The surface covered by this binder was made almost entirely of loops, with exposed aromatic and aliphatic side chains flanked by acidic residues and an arginine from a strand. It belongs to a putative metal-dependent enzyme of the double-stranded beta helix superfamily from Cryptosporangium. All structures and effects described here came from computational prediction, and none was measured.

The target, possibly one domain of the enzyme: MRPLSGLRLGAVLQRLVATVDWQARVRYDVDDRWYGRLDAGEFAGGVQVEAWLLSWWPGQRTGLHDHGGSSGAFAVVRGCLREDTVHTPAGELPRLRSRSLRASERRVFGPRHLHEVVNDGVEPAVSIHVYAPRLTTMTRYRWTDFGPEVATVEKAGADW

The starting 63-residue minibinder: LTFDEQFAIARRVYEATGRPYGAEYPRIMRRLGREARRIERETDGRLSAAELEAELRRRVRDL

The two are predicted to dock like this:
Amino acid sequence: MRPLSGLRLGAVLQRLVATVDWQARVRYDVDDRWYGRLDAGEFAGGVQVEAWLLSWWPGQRTGLHDHGGSSGAFAVVRGCLREDTVHTPAGELPRLRSRSLRASERRVFGPRHLHEVVNDGVEPAVSIHVYAPRLTTMTRYRWTDFGPEVATVEKAGADW
Amino acid sequence: LTFDEQFAIARRVYEATGRPYGAEYPRIMRRLGREARRIERETDGRLSAAELEAELRRRVRDL
């Protein structure tokens, strides 16, 4: 399998952060996280990149989920978001690890990444997200004493 | 009003309650945001920022 050297999610994300007038495009929804589709274009090798603009009123969160085998990246462009990830040290039960991302900070992740993203701050937040290949499913998990357990599976077209 | 003006109003109303920025902050801020949208709808967007803030302060007792 050839590496995707001509297509990097981090580079796509950086370009969108630099070029999208997110301030003019963003909307906010107090009840639910707002999201809007961005045009990320098609990249070398025919891989479709899916891109989204999200906003987060204080307290809004994704819940723990994966990305159905897609790799991804996201950047904070306003405010601050907390990312919780699942870490399983050898011979131990899974644990959550938390990291905060401020405006201009970003994460890149692979196809098996489990995380939750939360606005646990006092200000609204805005972020840009990219995925490759495009999202088809997302599994949602509940956290238990023994780690993540499957709660539901969501599908593109039906659930978003 | 813009989103930023509405948020700033809601935050000032929250701060006037004397509550800390803790577990209830996101819950009360959500209710304040919803109430601000309701007031704007009821008044067809005609209130000034100061008028919206005053009305929201009046209503926060019931949220």

In the starting model, the binder's first helix laid F3 and F7 across the target's W57 and P124, while D4 and R11 paired with the target's R78 and E123. Binder residues Y21, in a loop, and Y25, in the second helix, met the target's V122. Farther along that helix, R34 and R37 reached the target's D31. Each mutant was built on, and compared with, the best design up to that point, which I call the working design.

After Y25N, the binder was predicted to hold the target more loosely than the starting design did. The tyrosine had rested against the target's P58 and V122 and hydrogen-bonded to the V122 backbone, whereas the shorter asparagine only grazed V122. The binder's Q6 and A10 picked up contacts with the target's W57, but these apparently did not make up for the missing ring.

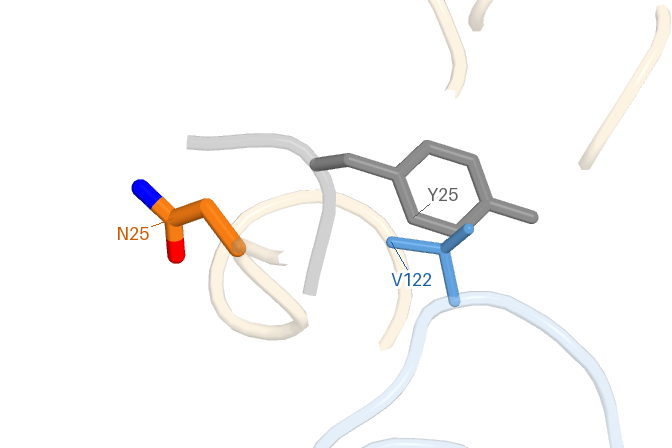
Y25N near target V122, with the old binder laid onto the new pose; in close-ups the old side chain is gray, the new one orange and target residues blue. Throughout, dashed lines are the polar contacts of just the one model drawn; some don't hold up in repeat predictions, and the text doesn't count them.

The computed effect of Y25E on binding was strongly negative. No reliable bound arrangement emerged, so there were no new contacts to read. A carboxylate is probably a poor replacement for a ring lying on the target's nonpolar P58 and V122, and it cannot donate a hydrogen bond as tyrosine can.

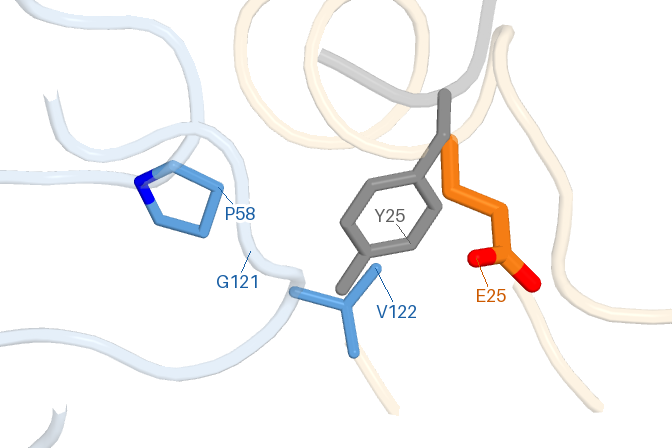
Y25E with target P58, G121 and V122.

In simulations of the complex, the V60T mutant was predicted to bind more favorably, and it became the working design. This position in the third helix had no consistent contact with the target as either valine or the similarly shaped but more polar threonine, so the contacts did not explain the gain.

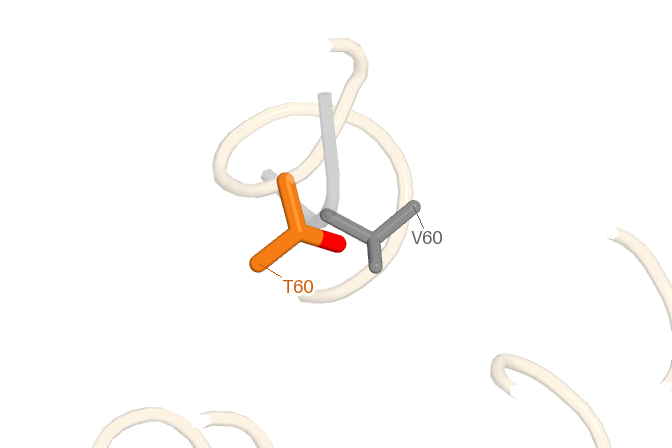
V60T, with no target residue close enough to draw.

Introduced into the working design, F3Y produced essentially no change in predicted binding. Phenylalanine had touched the target's Y28, W57 and P124, while tyrosine kept Y28 and traded the others for R27. The site seemed to tolerate the hydroxyl without rewarding it, and F3 stayed.

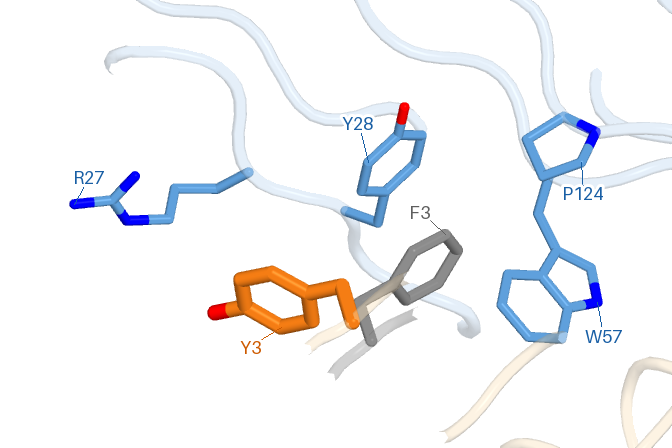
F3Y with target R27, Y28, W57 and P124.

With R34E, the modelled grip on the target was looser. Arginine had formed a salt bridge with the target's D31. Glutamate touched the neighboring V30 but put a negative charge beside that aspartate, and swapping attraction for repulsion was the likely cost.

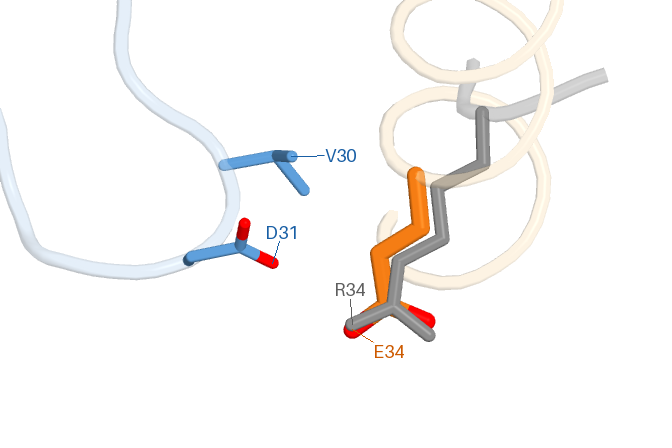
R34E with target V30 and D31.

For I9V, the computed outcome was positive for binding, and the substitution was carried forward. Neither side chain at this first-helix position engaged the target consistently, and a hydrogen bond from the binder's M29 backbone to the target's W57 was lost. The contacts offered no reason for the improvement.

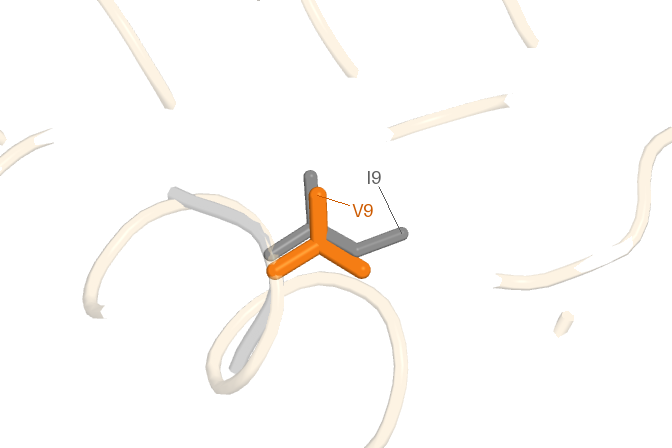
I9V, with no target residue within drawing range.

The D4E/F7T/R11Q/R34A mutant was predicted to bind far less favorably, with no dependable placement on the target. It removed the ring that had spanned the target's W57, P58, E123 and P124, along with the charges that had paired with E123 and D31, and it lengthened the acid facing R78. The damage could not be assigned to any one substitution.

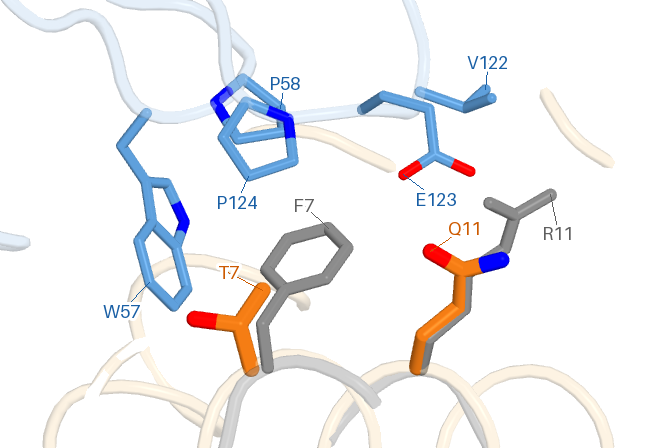
F7T and R11Q laid onto the earlier design's pose, with target W57, P58, V122, E123 and P124.

Introducing F3M/F7M/Y25K/R34V produced a large predicted loss, and the binder shifted on the target. M3 kept the phenylalanine's partners, but M7 held only the target's E123 and P124, and K25 found no lasting partner. V34 lay against W57 instead of pairing with D31. The flexible replacements may have located the helices less well than the rings had, though the salt bridge was lost at the same time.

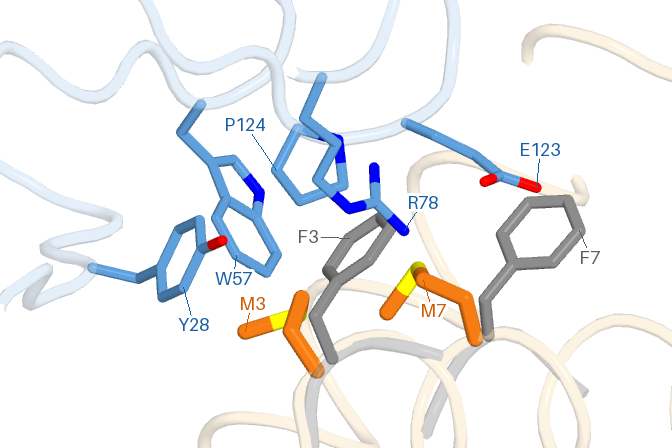
F7M and F3M, with the old binder laid onto the new pose, beside target Y28, W57, R78, E123 and P124.

After F7W, the binder was expected to hold on more loosely than the working design. Tryptophan still touched the target's W57, E123 and P124 but lost P58, although the binder's M29 backbone regained its hydrogen bond to W57. In this background the larger ring seemed to sit less well.

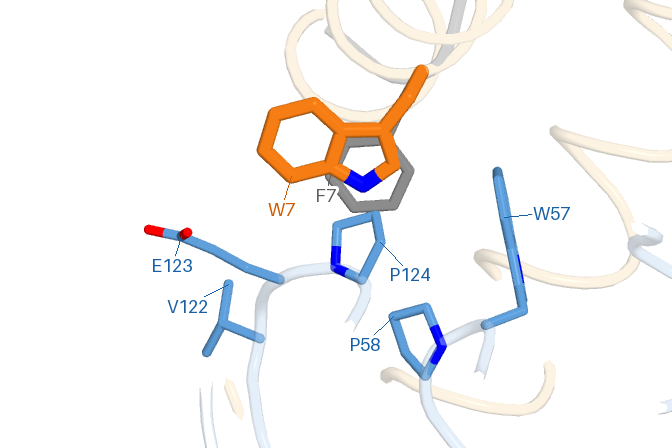
F7W with target W57, P58, V122, E123 and P124.

Y21R came out strongly negative for computed binding. Arginine touched the target's V122 just as tyrosine had, so the contacts did little to explain so large a drop. Possibly the aromatic ring covered the valine better or helped hold the binder's loop in shape.

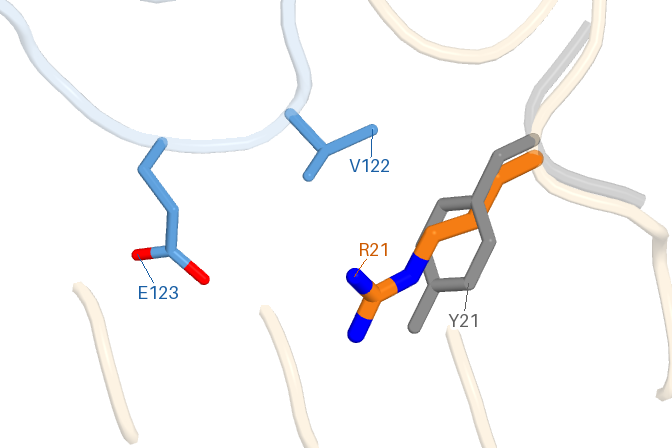
Y21R with target V122 and E123.

In simulation, A10I/R11L/T17S/S48T was predicted to bind less favorably than the working design. I10 reached the target's W57, which alanine had not, but L11 gave up the salt bridge to E123 and only brushed V122. Positions 17 and 48 stayed clear of the target. Losing the arginine was a plausible cause, though this mutant did not isolate it.

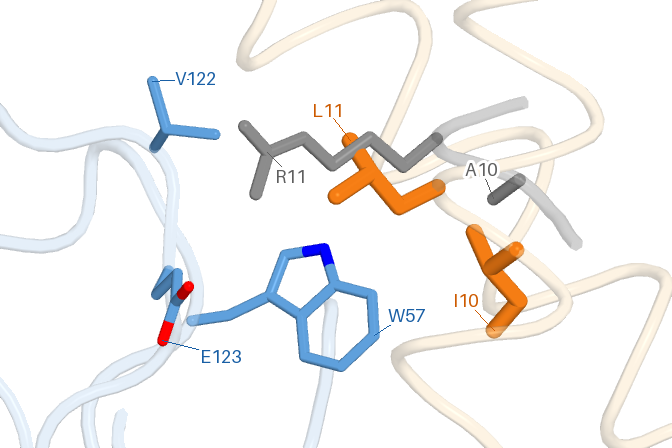
R11L and A10I with target W57, V122 and E123.

Put into the working design, F3M/F7Y/P26T/R34F caused a steep loss in predicted binding and left no trustworthy model of the complex. It altered the rings lying on the target's W57 and P124, replaced the proline that had sat against G59, and removed a positive partner of D31. Any of these could have contributed.

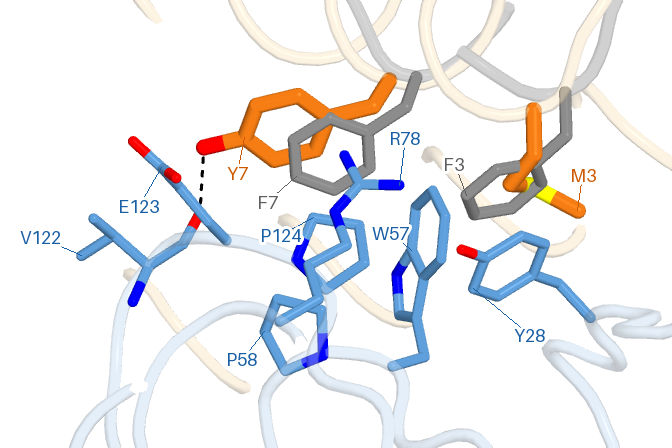
F7Y and F3M with target Y28, W57, P58, R78, V122, E123 and P124.

With Y21M/Y25F/R34P/R37M, the predicted hold was far weaker, and the binder's position was uncertain. Gone were both tyrosines on the target's V122 and the arginines that had paired with D31 and, in R37's case, also D29. Proline may have disrupted the second helix too, so this said little about the Y25 hydroxyl alone.

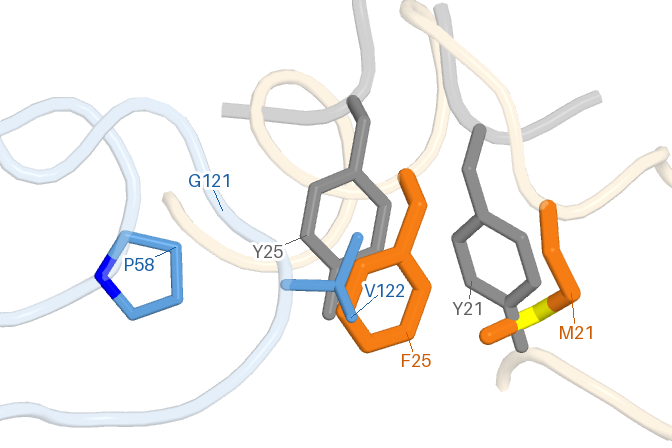
Y25F and Y21M with target P58, G121 and V122.

The computed result for A10M was positive for binding, and it joined the working design. Alanine in the first helix had fallen short of the target, whereas methionine reached the target's W57. A long, flexible nonpolar side chain suits an indole ring, and this contact probably outweighed the loss of the binder's R34 contact with V30 and its R37 salt bridge to D29.

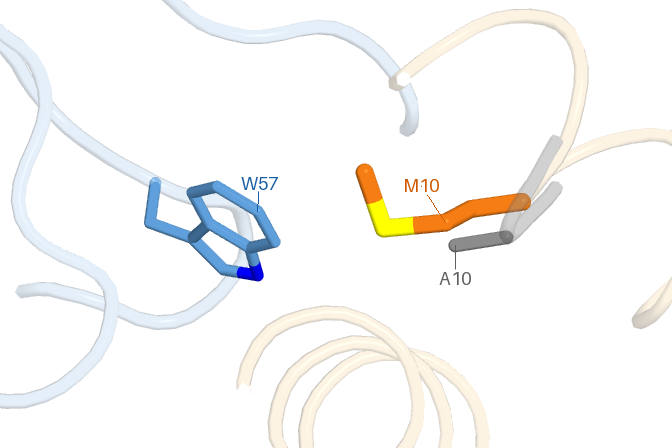
A10M with target W57.

When the complex was simulated with Y25K, predicted binding was far less favorable and no convincing pose was found. Lysine could offer a hydrogen bond donor, but not a flat face for the target's P58 and V122. Since asparagine and glutamate had also fared poorly, the site appeared to need the tyrosine's shape and nonpolar surface more than either charge.

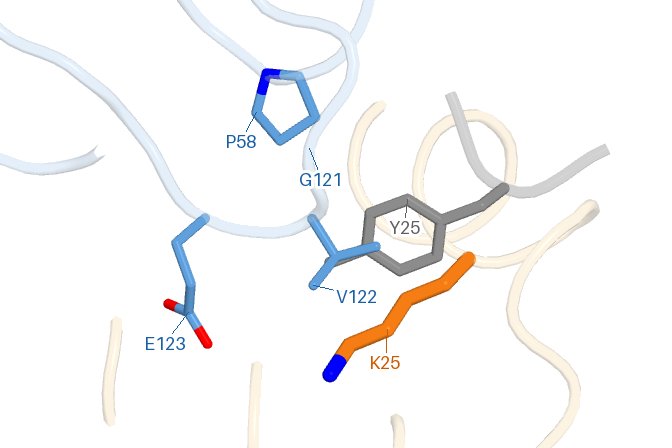
Y25K with target P58, G121, V122 and E123.

Introduced together, F7Q/R11Q/Y21R/P26A brought a large loss in predicted binding, with no credible docked structure. The set stripped rings from the target's W57, P124 and V122, removed the charge facing E123 and shrank the residue against G59. Y21R had been very costly alone, so the shares of the others remained unknown.

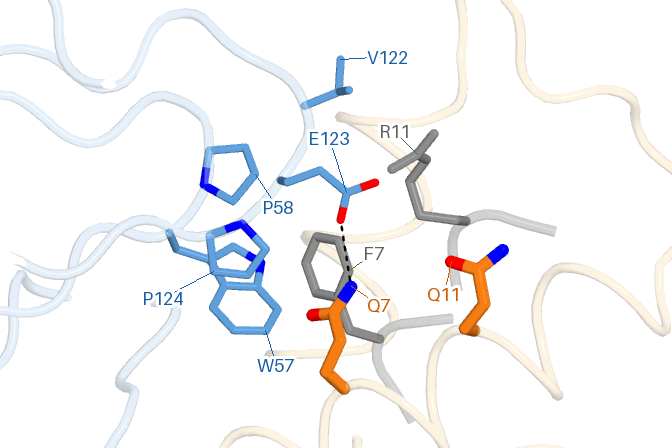
F7Q and R11Q with target W57, P58, V122, E123 and P124.

After F7W/Y14F/A36V/D44E, the binder was predicted to hold the target more tightly, and the whole set was kept. This time W7 retained all of the phenylalanine's partners, including the target's P58, and added a hydrogen bond to E123. The binder's R34 also regained V30, while positions 14, 36 and 44 remained off the interface. F7W alone had been unfavorable earlier, so M10 or the accompanying substitutions may have helped seat the ring, but no single change could be credited.

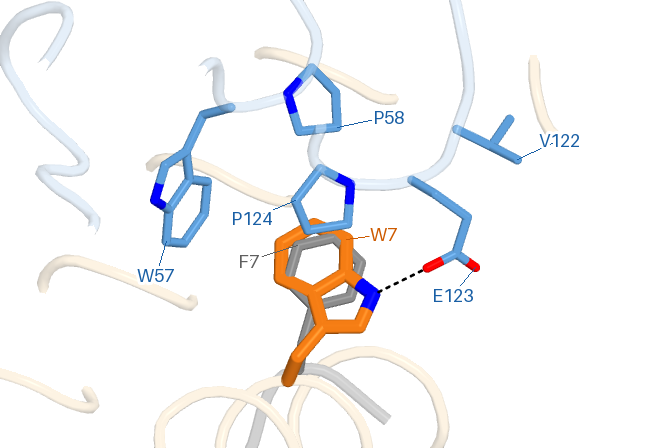
F7W with target W57, P58, V122, E123 and P124.

For F3I/M10Y/R30K/R37S, the computed effect on binding was strongly negative. I3 touched the target's V26 and Y28 but left W57 and P124, and Y10 stayed on W57. K30 only skimmed the V30 that arginine had leaned on, and S37 lost the salt bridge to D31. The unchanged W7 also lost W57, P58 and its hydrogen bond to E123, suggesting that its fit depended on its surroundings.

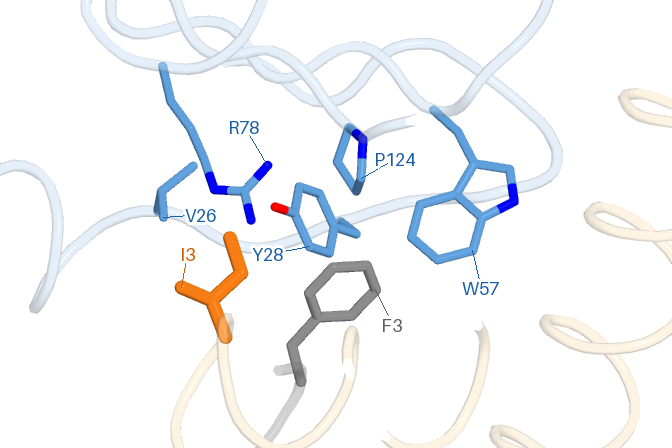
F3I with target V26, Y28, W57, R78 and P124.

The best design overall carried F7W/I9V/A10M/Y14F/A36V/D44E/V60T. Its predicted binding was far better than that of the start, and its interface was modelled with confidence.

The final sequence: LTFDEQWAVMRRVFEATGRPYGAEYPRIMRRLGREVRRIERETEGRLSAAELEAELRRRTRDL

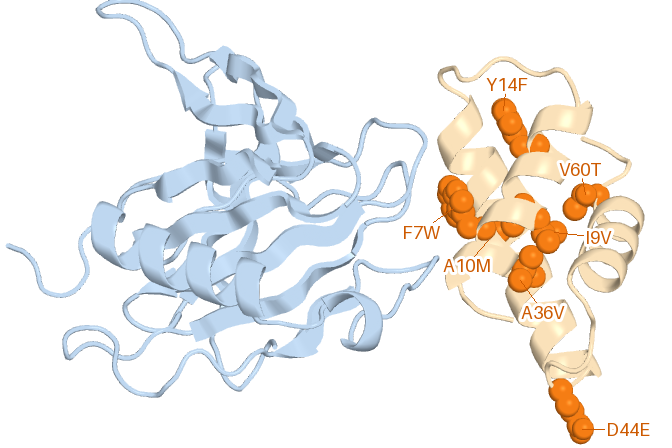
The whole final complex, with the target pale blue, the binder pale orange and side chains that differ from the start as orange spheres.

For this target, the predictions favored broad nonpolar cover over W57, P58 and P124. On the binder, that meant aromatic rings at positions 3 and 7 and methionines at 10 and 29. Tyrosine did about as well as phenylalanine at 3, while tryptophan at 7 paid off only in a changed background. The target's V122 was best served by binder tyrosines at 21 and 25, the latter also hydrogen-bonding to its backbone. Binder P26 and R30 covered the target's G59 and V30, though neither was tested alone.

Around that core, the favored designs kept complementary charges: binder D4 opposite R78, R11 opposite E123, and R34 and R37 opposite D31. The predictions argued against small polar or charged residues at 25, arginine at 21, an acid facing D31, and replacing several of the established interface residues at once. The binder's M29 backbone hydrogen bond to W57 appeared dispensable, and the gains from V9 and T60 showed that positions away from the target also deserved testing.